# Shaping a nanobody against a DUF4446 protein

Our target was a DUF4446 domain-containing protein from the Parcubacteria group. The site spanned several strands, their neighbouring loops and a short stretch of helix, mixing aromatic and charged side chains.

Target sequence: MFSRFQGNQSSKEQTPKELIQQVQKLQEDLANTKKELQKFQQEMKKAITKVGVIRFNPFREIGGDQSFSVALLDESNNGVVITSYYGRDVNRIYAKPIQKGSSEYQLANEETEAVKKAMQETVK

Starting nanobody: QVQLQQSGGGLVQAGGSLRLSCAASGRTSDPRSFGWFRQAPGKEREFVGGIFLQIDFPTYADSVRGRFTISRDDAKATVYLQMNSLKPEDTAVYYCATNFDGTSIDEAENYDIWGQGTQVTVSS

Computed backbone of the complex, before any changes:
């Protein structure tokens, strides 16, 4: 029942015709795998890979820097900046979209600095 | 160039009310905040209250909290300071100001454009 002959794992692979068909199947599988990899690589370009955080104090009398702006960007510098205002009677949070490192909305200085930090402009 | 035109003010008895107006003209860019400051004779200018326009959130100095209210009319590009339960210590010249990119609302040095000032006198 069990074959002791090493070097042949399938009876279908014994003939030249079956080997050619197997090679053709492997070539098709490789081409499909390459297409799937390329699709995945394109989708991963949209992943958030850059983060910048700025803390600030918009209400001097409160003390501490508990307000913040956080930029979350992909490799193309698309994403969002999120800002939270924290004060005595305020706790507000909002977001602005970022496209290629800028926004159609007017950015406050802290938001611009968060975007710059996310883009990693450390030596500029 | 933005210009701020103040109106209102005058003489009132303690316990009375006044409404100050600050109208903006001449510029198309949106300010970040409006601030109200006051300066009594022989004293430093002090913050009274202000509003972050983007989040529509007013904040007040402790000395006026609960008595003064900031409101706005976007159609008229005007910000108001409603002053109720006035006290003799509220006597001062009141200034409005706009801030385009400064971080805090309550620091006069962050404001670029100032109104001309209006006198408020509260008699005992």
């Amino acid at each position: 029942m069990f074959s002791r002959f090493q070097g042949n794992q399938s009876s279908k692979e014994q003939t030249p015709k079956e080997l050619i068909q197997q090679v053709q199947k492997l070539q098709e599988d490789l081409a499909n795998t390459k297409k799937e990899l390329q699709k995945f690589q394109q989708e991963m370009k949209k992943a958030i890979t850059k983060v910048g955080v700025i803390r600030f104090n918009p209400f001097r009398e409160i003390g501490g820097d508990q307000s913040f702006s956080v930029a979350l960007l992909d490799e193309s510098n698309n994403g969002v900046v999120i800002t939270s205002y924290y004060g005595r009677d305020v706790n507000r949070i909002y977001a602005k979209p970022i496209q290629k490192g800028s926004s159609e909305y007017q950015l406050a200085n802290e938001e611009t600095e968060a975007v710059k930090k996310a883009m990693q402009e450390t030596v500029k | 160039q933005v210009q701020l035109q103040q109106s209102g003010g005058g003489l009132v008895q303690a316990g009375g009310s006044l409404r100050l107006s600050c109208a903006a003209s001449g510029r198309t860019s949106d300010p970040r905040s409006f601030g109200w400051f006051r300066q009594a004779p022989g004293k430093e200018r002090e913050f009274v209250g202000g509003i972050f326009l983007q989040i529509d959130f007013p904040t007040y100095a402790d000395s006026v909290r609960g008595r003064f209210t900031i409101s706005r009319d976007d159609a008229k590009a005007t910000v108001y300071l409603q002053m109720n339960s006035l006290k003799p210590e509220d006597t001062a010249v009141y200034y409005c100001a706009t801030n385009f990119d400064g971080t805090s609302i309550d620091e006069a040095e962050n404001y670029d454009i100032w109104g001309q000032g209006t006198q408020v006198t509260v008699s005992s």

Nothing was measured at the bench: every structure and outcome came from computational prediction. Residues are numbered sequentially along each chain, without an antibody scheme. Each set of swaps was made on the best design so far, which we'll call the working design.

## 1. D30N and E107D

We began with D30N in CDR1 and E107D in CDR3, and the modelled interface improved. The starting nanobody had no reliable placement. Now its Asn30 hydrogen-bonded to target Gln106, and its Asp107 formed a salt bridge with target Arg60. Either swap could have been responsible, and both entered the working design.

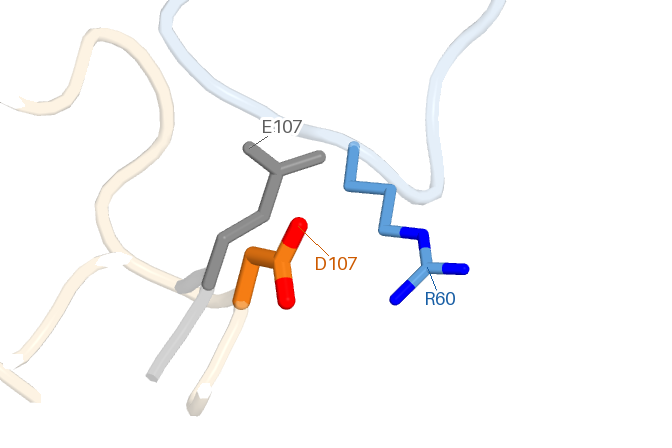
E107D beside target Arg60, with the old side chain gray, the new one orange and the target blue. Dashes in these pictures mark polar contacts in a single prediction; the text goes by what most predictions agree on, which may be fewer bonds.

## 2. F52Y and F57E

With F52Y and F57E in CDR2, predicted binding was sharply reduced. Binder Phe52 had rested against target Pro58, Phe59 and Tyr85, and binder Phe57 against target Asp89, Val90 and Arg92. No convincing complex remained. Perhaps the added hydroxyl fitted poorly, or Asp89 repelled the glutamate.

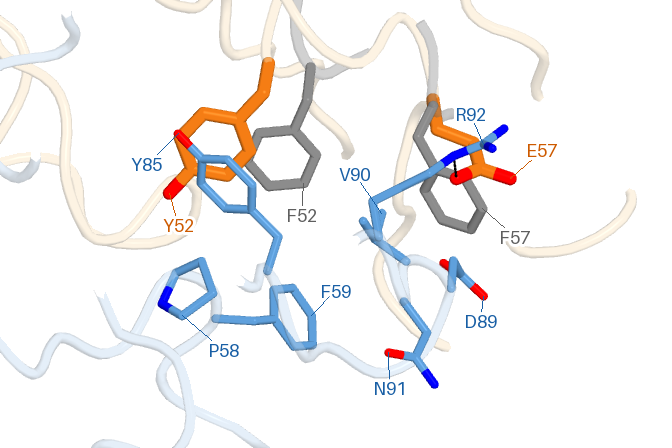
F52Y and F57E with target Pro58, Phe59, Tyr85, Asp89 and Val90.

## 3. N30S and Q54G

Next came N30S in CDR1 and Q54G in CDR2, and the modelled interface deteriorated badly. The asparagine had bonded to target Gln106, while the glutamine lay against target Tyr94. Shorter residues may have fallen out of reach, though the resulting pose was too uncertain to tell.

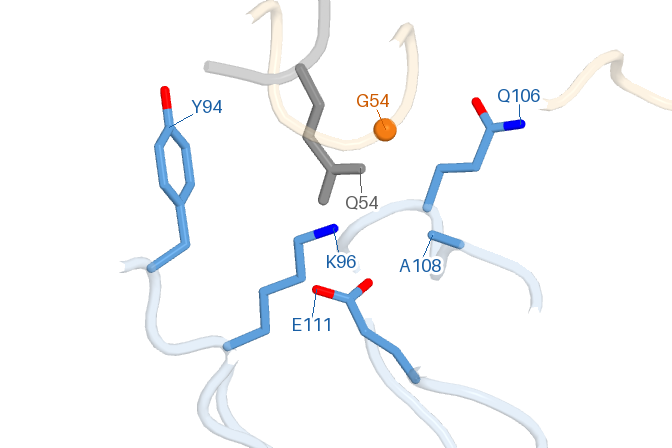
Q54G near target Tyr94 and Lys96.

## 4. Q54I and D106E

Pairing Q54I with D106E in CDR3 greatly reduced predicted binding, leaving no dependable pose. Binder Asp106 had hydrogen-bonded to the backbone of target Arg60 and Glu61 and paired with target Arg88. Glutamate kept the charge but may have been too long. Equally, branched isoleucine may have suited target Tyr94 poorly.

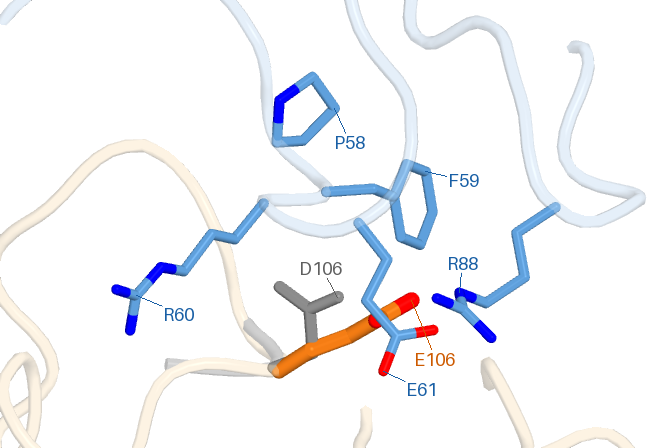
D106E laid onto the earlier pose, beside target Arg60, Glu61 and Arg88.

## 5. T59K and S104T

After T59K in CDR2 and S104T in CDR3, the modelled interface deteriorated severely. Binder Thr59 had touched target Phe59 and Arg88, and binder Ser104 had bonded to the backbone of target Asn57. The placement became unreliable, possibly because lysine faced a positive charge or threonine's methyl crowded the backbone.

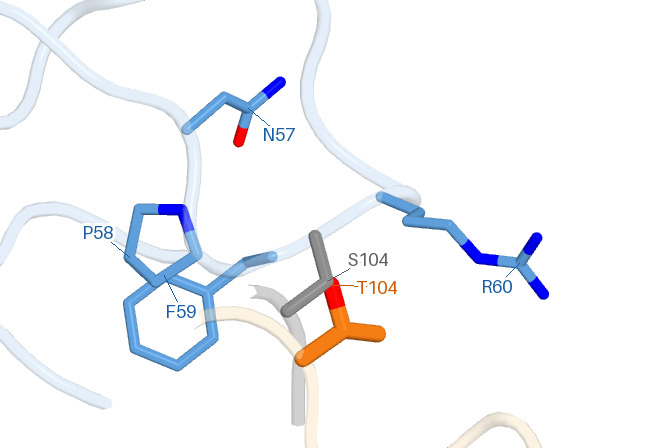
S104T beside target Asn57 through Arg60.

## 6. D101A, G102L and S104G

Three CDR3 swaps, D101A, G102L and S104G, improved predicted binding. Binder Gly102 had lacked a steady partner, whereas leucine settled against target Phe56 and Ala108 and bonded through its backbone to target Glu110. Binder Gly104 paired backbone to backbone with target Asn57 and Pro58, while position 101 stayed peripheral.

Hydrophobic packing and backbone pairing plausibly outweighed the losses, which included a salt bridge from binder Arg32 to target Glu110. All three swaps were kept.

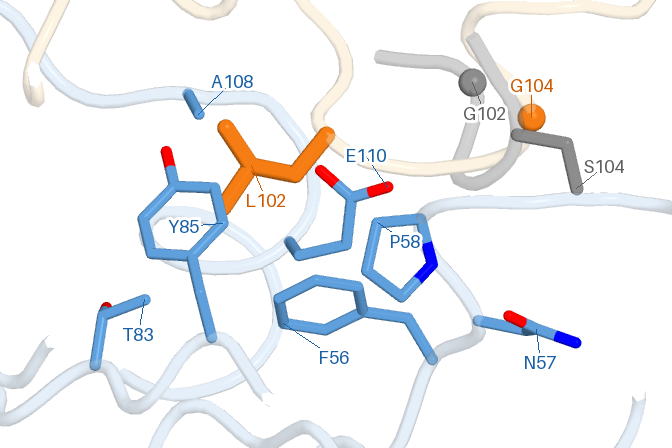
G102L and S104G near target Phe56, Asn57, Pro58 and Ala108, with the old binder laid onto the new pose.

## 7. T59S and T103L

T59S with T103L left predicted binding much reduced and the pose uncertain. Binder Thr103 had held target Glu110 through both backbone and side chain, and leucine had no hydroxyl to offer. Serine, meanwhile, lacked a methyl that may have helped against target Phe59.

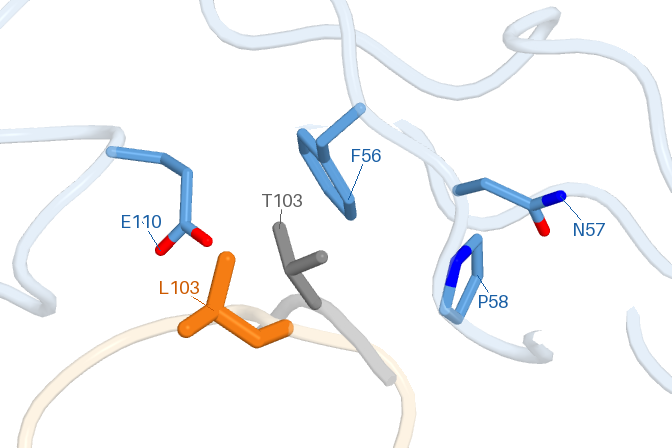
T103L laid onto the earlier pose, near target Phe56 and Glu110.

## 8. G104F and D106R

Under G104F and D106R, the modelled interface deteriorated drastically. Both original residues had gripped the backbone of the target loop from Asn57 to Glu61, and now no credible placement emerged. Such close pairing probably left little room for bulk, and arginine could not replace aspartate as a hydrogen-bond acceptor.

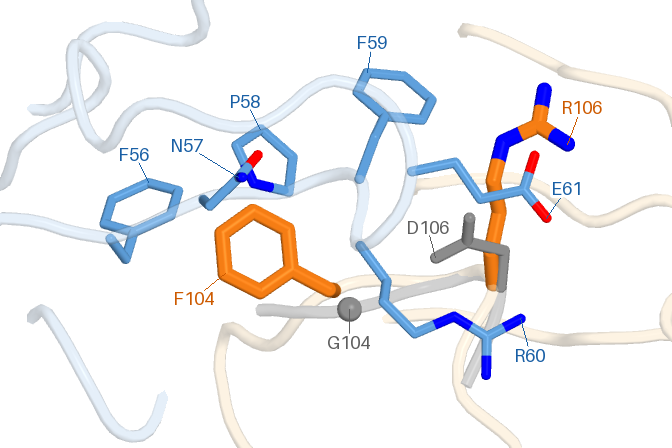
G104F and D106R laid onto the earlier pose, along target Phe56 through Glu61.

## 9. I55Y and L102M

This design combined I55Y in CDR2 with L102M, and predicted binding was reduced. Tyrosine gave up isoleucine's packing against target Tyr85 and Arg92, reaching Thr83 and bonding to Glu111 instead. Methionine touched more of the target than leucine had. Notice that broader contact did not guarantee a better result.

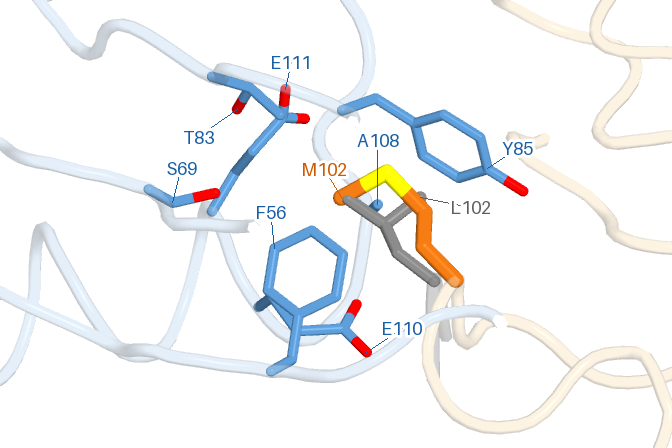
L102M among target Phe56, Thr83, Tyr85 and Ala108.

## 10. R32Q

A single CDR1 swap, R32Q, improved the modelled interface. The arginine had sat near target Lys96, positive against positive. Neutral glutamine still leaned on target Ala108, so relief of repulsion was a likely explanation. It joined the working design.

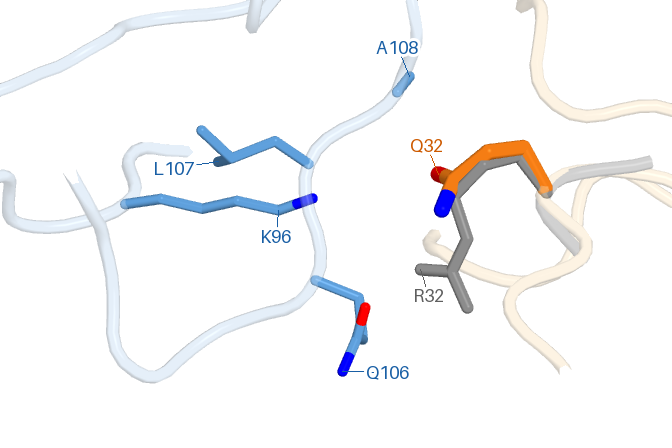
R32Q near target Lys96, Gln106 and Ala108.

## 11. F52L and T103I

When F52L arrived with T103I, predicted binding was greatly reduced. Leucine still met target Phe59 and Tyr85 but lost Pro58. Isoleucine kept the backbone bond to target Glu110 but lost the side-chain bond. The missing ring, the missing hydroxyl or both could have mattered.

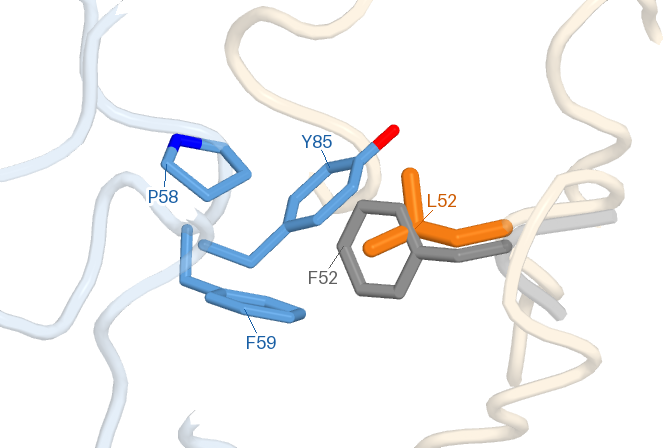
F52L beside target Pro58, Phe59 and Tyr85.

## 12. I55Q, F100Y and D106Q

With I55Q, F100Y and D106Q, the modelled interface deteriorated steeply. Binder Gln55 gained a hydrogen bond to target Tyr94 but lost Arg92, and binder Tyr100 preserved the backbone bond to target Asn109. The glutamine replacing Asp106 let go of target Arg60 and merely grazed Phe59, suggesting a lost anchor.

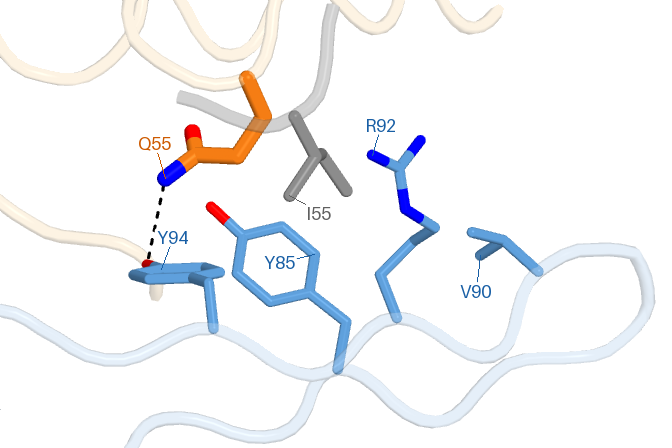
I55Q among target Tyr85, Arg92 and Tyr94.

## 13. G104M and D107Q

G104M and D107Q together reduced predicted binding. Methionine retained backbone pairing with target Asn57 but not Pro58, and glutamine forfeited the salt bridge to target Arg60. Binder Asp106 took over that bridge, apparently without making up the difference.

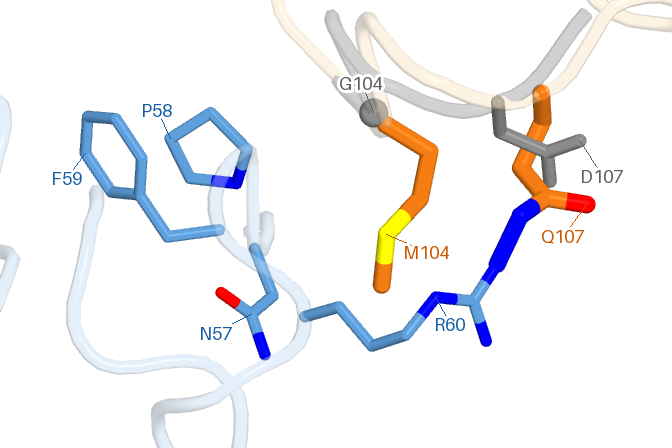
G104M and D107Q along target Asn57 through Arg60.

## 14. Q32R and I105V

Then came Q32R with I105V in CDR3, and predicted binding was strongly reduced. Arginine still touched target Ala108, and valine preserved isoleucine's contacts with target Pro58 and Phe59. Arginine had fared worse here before, but the contacts did not explain so large a drop.

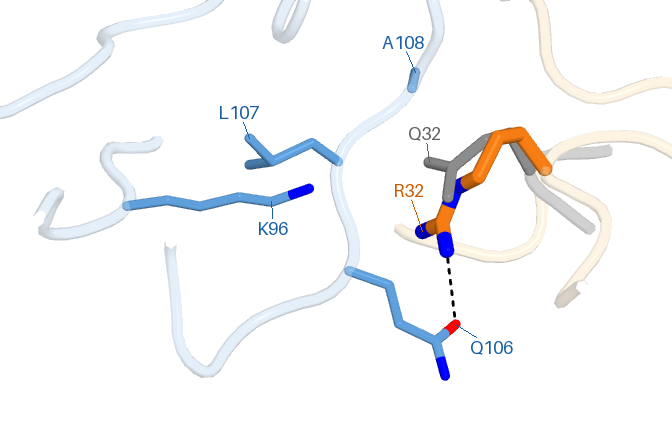
Q32R near target Lys96 and Ala108.

## 15. L102F and T103I

Following L102F and T103I, the modelled interface deteriorated severely, with no trustworthy pose. The leucine had nestled among target Phe56, Tyr85, Ala108 and Glu110, where a rigid ring may not have fitted. Isoleucine again removed the hydroxyl that had bonded to Glu110.

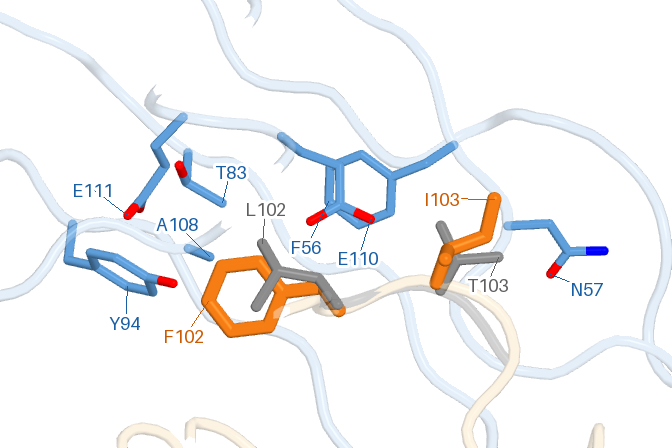
L102F and T103I near target Phe56, Ala108 and Glu110.

## 16. S29F and F100S

With S29F in CDR1 and F100S in CDR3, predicted binding was improved. Binder position 29, previously unengaged, bonded through its backbone to target Gln106, and neighbouring Asn30 reached the backbone of target Leu107. Binder Ser100 kept the backbone pairing with target Asn109. The new side chains may have acted indirectly, through loop shape. Both were carried forward.

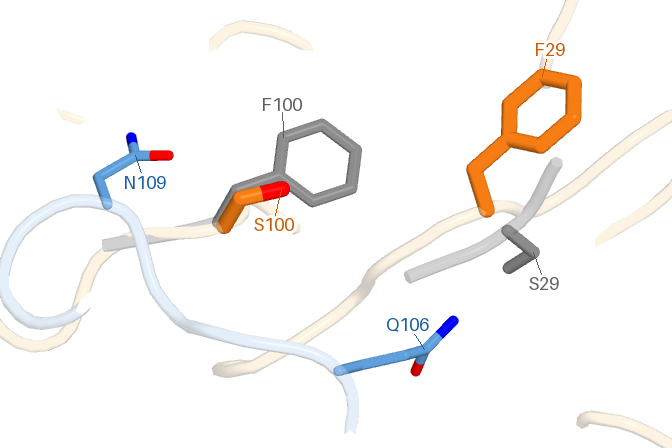
S29F and F100S with target Gln106 and Asn109.

## 17. I55M and T103S

The swaps I55M and T103S reduced predicted binding. Methionine kept isoleucine's packing partners but lost a backbone bond to target Arg92, while serine preserved the bonds to target Glu110. Binder Phe52 and Leu102 also shed some packing, so the branched originals may have braced their loops.

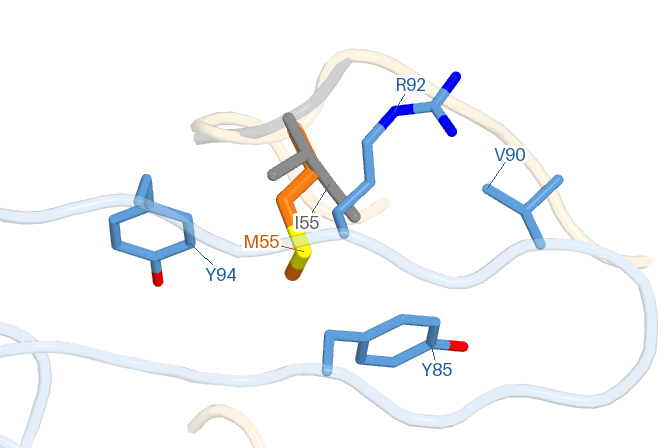
I55M among target Tyr85, Arg92 and Tyr94.

## 18. Q54L and F57R

With Q54L and F57R, the modelled interface deteriorated sharply. Leucine stayed against target Tyr94 but could not reproduce glutamine's hydrogen bond to target Lys96. Arginine touched target Val90 yet lost the ring's contact with Asp89, despite their opposite charges.

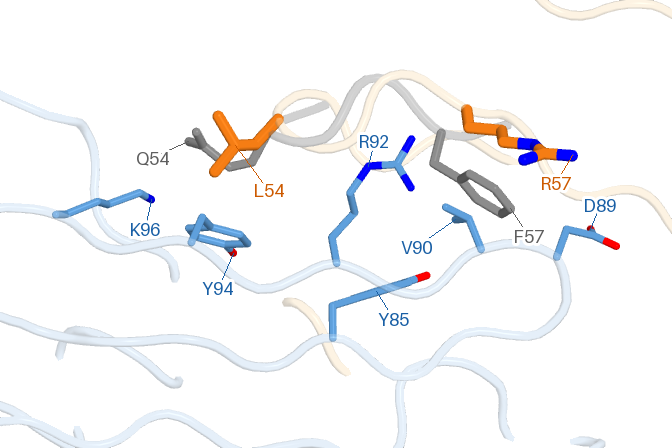
Q54L and F57R with target Asp89, Val90, Tyr94 and Lys96.

## What this target wants

Design 16 was the best overall, carrying S29F, D30N, R32Q, F100S, D101A, G102L, S104G and E107D. Its predicted binding was far better than the starting nanobody's, although confidence in the interface was moderate.

Final sequence: QVQLQQSGGGLVQAGGSLRLSCAASGRTFNPQSFGWFRQAPGKEREFVGGIFLQIDFPTYADSVRGRFTISRDDAKATVYLQMNSLKPEDTAVYYCATNSALTGIDDAENYDIWGQGTQVTVSS

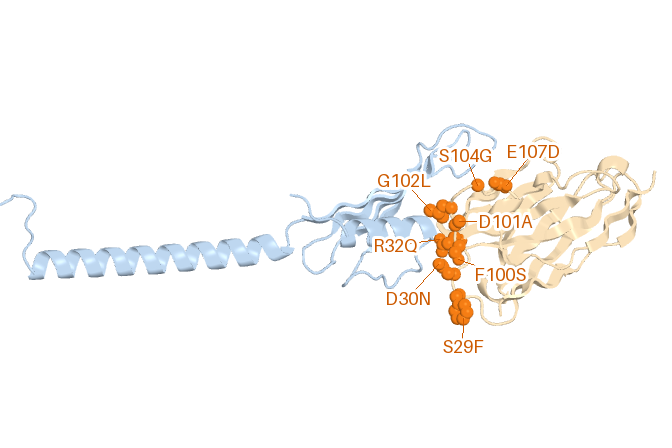
The final complex, with the target pale blue, the binder pale orange and side chains that differ from the start as orange spheres.

So what should we take home? Most swaps travelled in groups, so individual preferences remain inferences. In CDR3, the predictions favored leucine at 102 against target Phe56 and Tyr85, and threonine at 103 to bond with target Glu110. They also favored binder Gly104 and Ile105 pairing with the target's backbone, followed by aspartates at 106 and 107 around target Arg60.

In CDR2, they favored phenylalanines at 52 and 57 and isoleucine at 55 for packing, with glutamine at 54 bonding to target Lys96. In CDR1, they favored hydrogen bonds from positions 29 and 30 to target Gln106 and Leu107, and a neutral residue at 32.

The predictions argued against positive charge near target Lys96, bulk at binder position 104, and losing the hydroxyl at 103. Even conservative replacements at these contact positions deserved caution.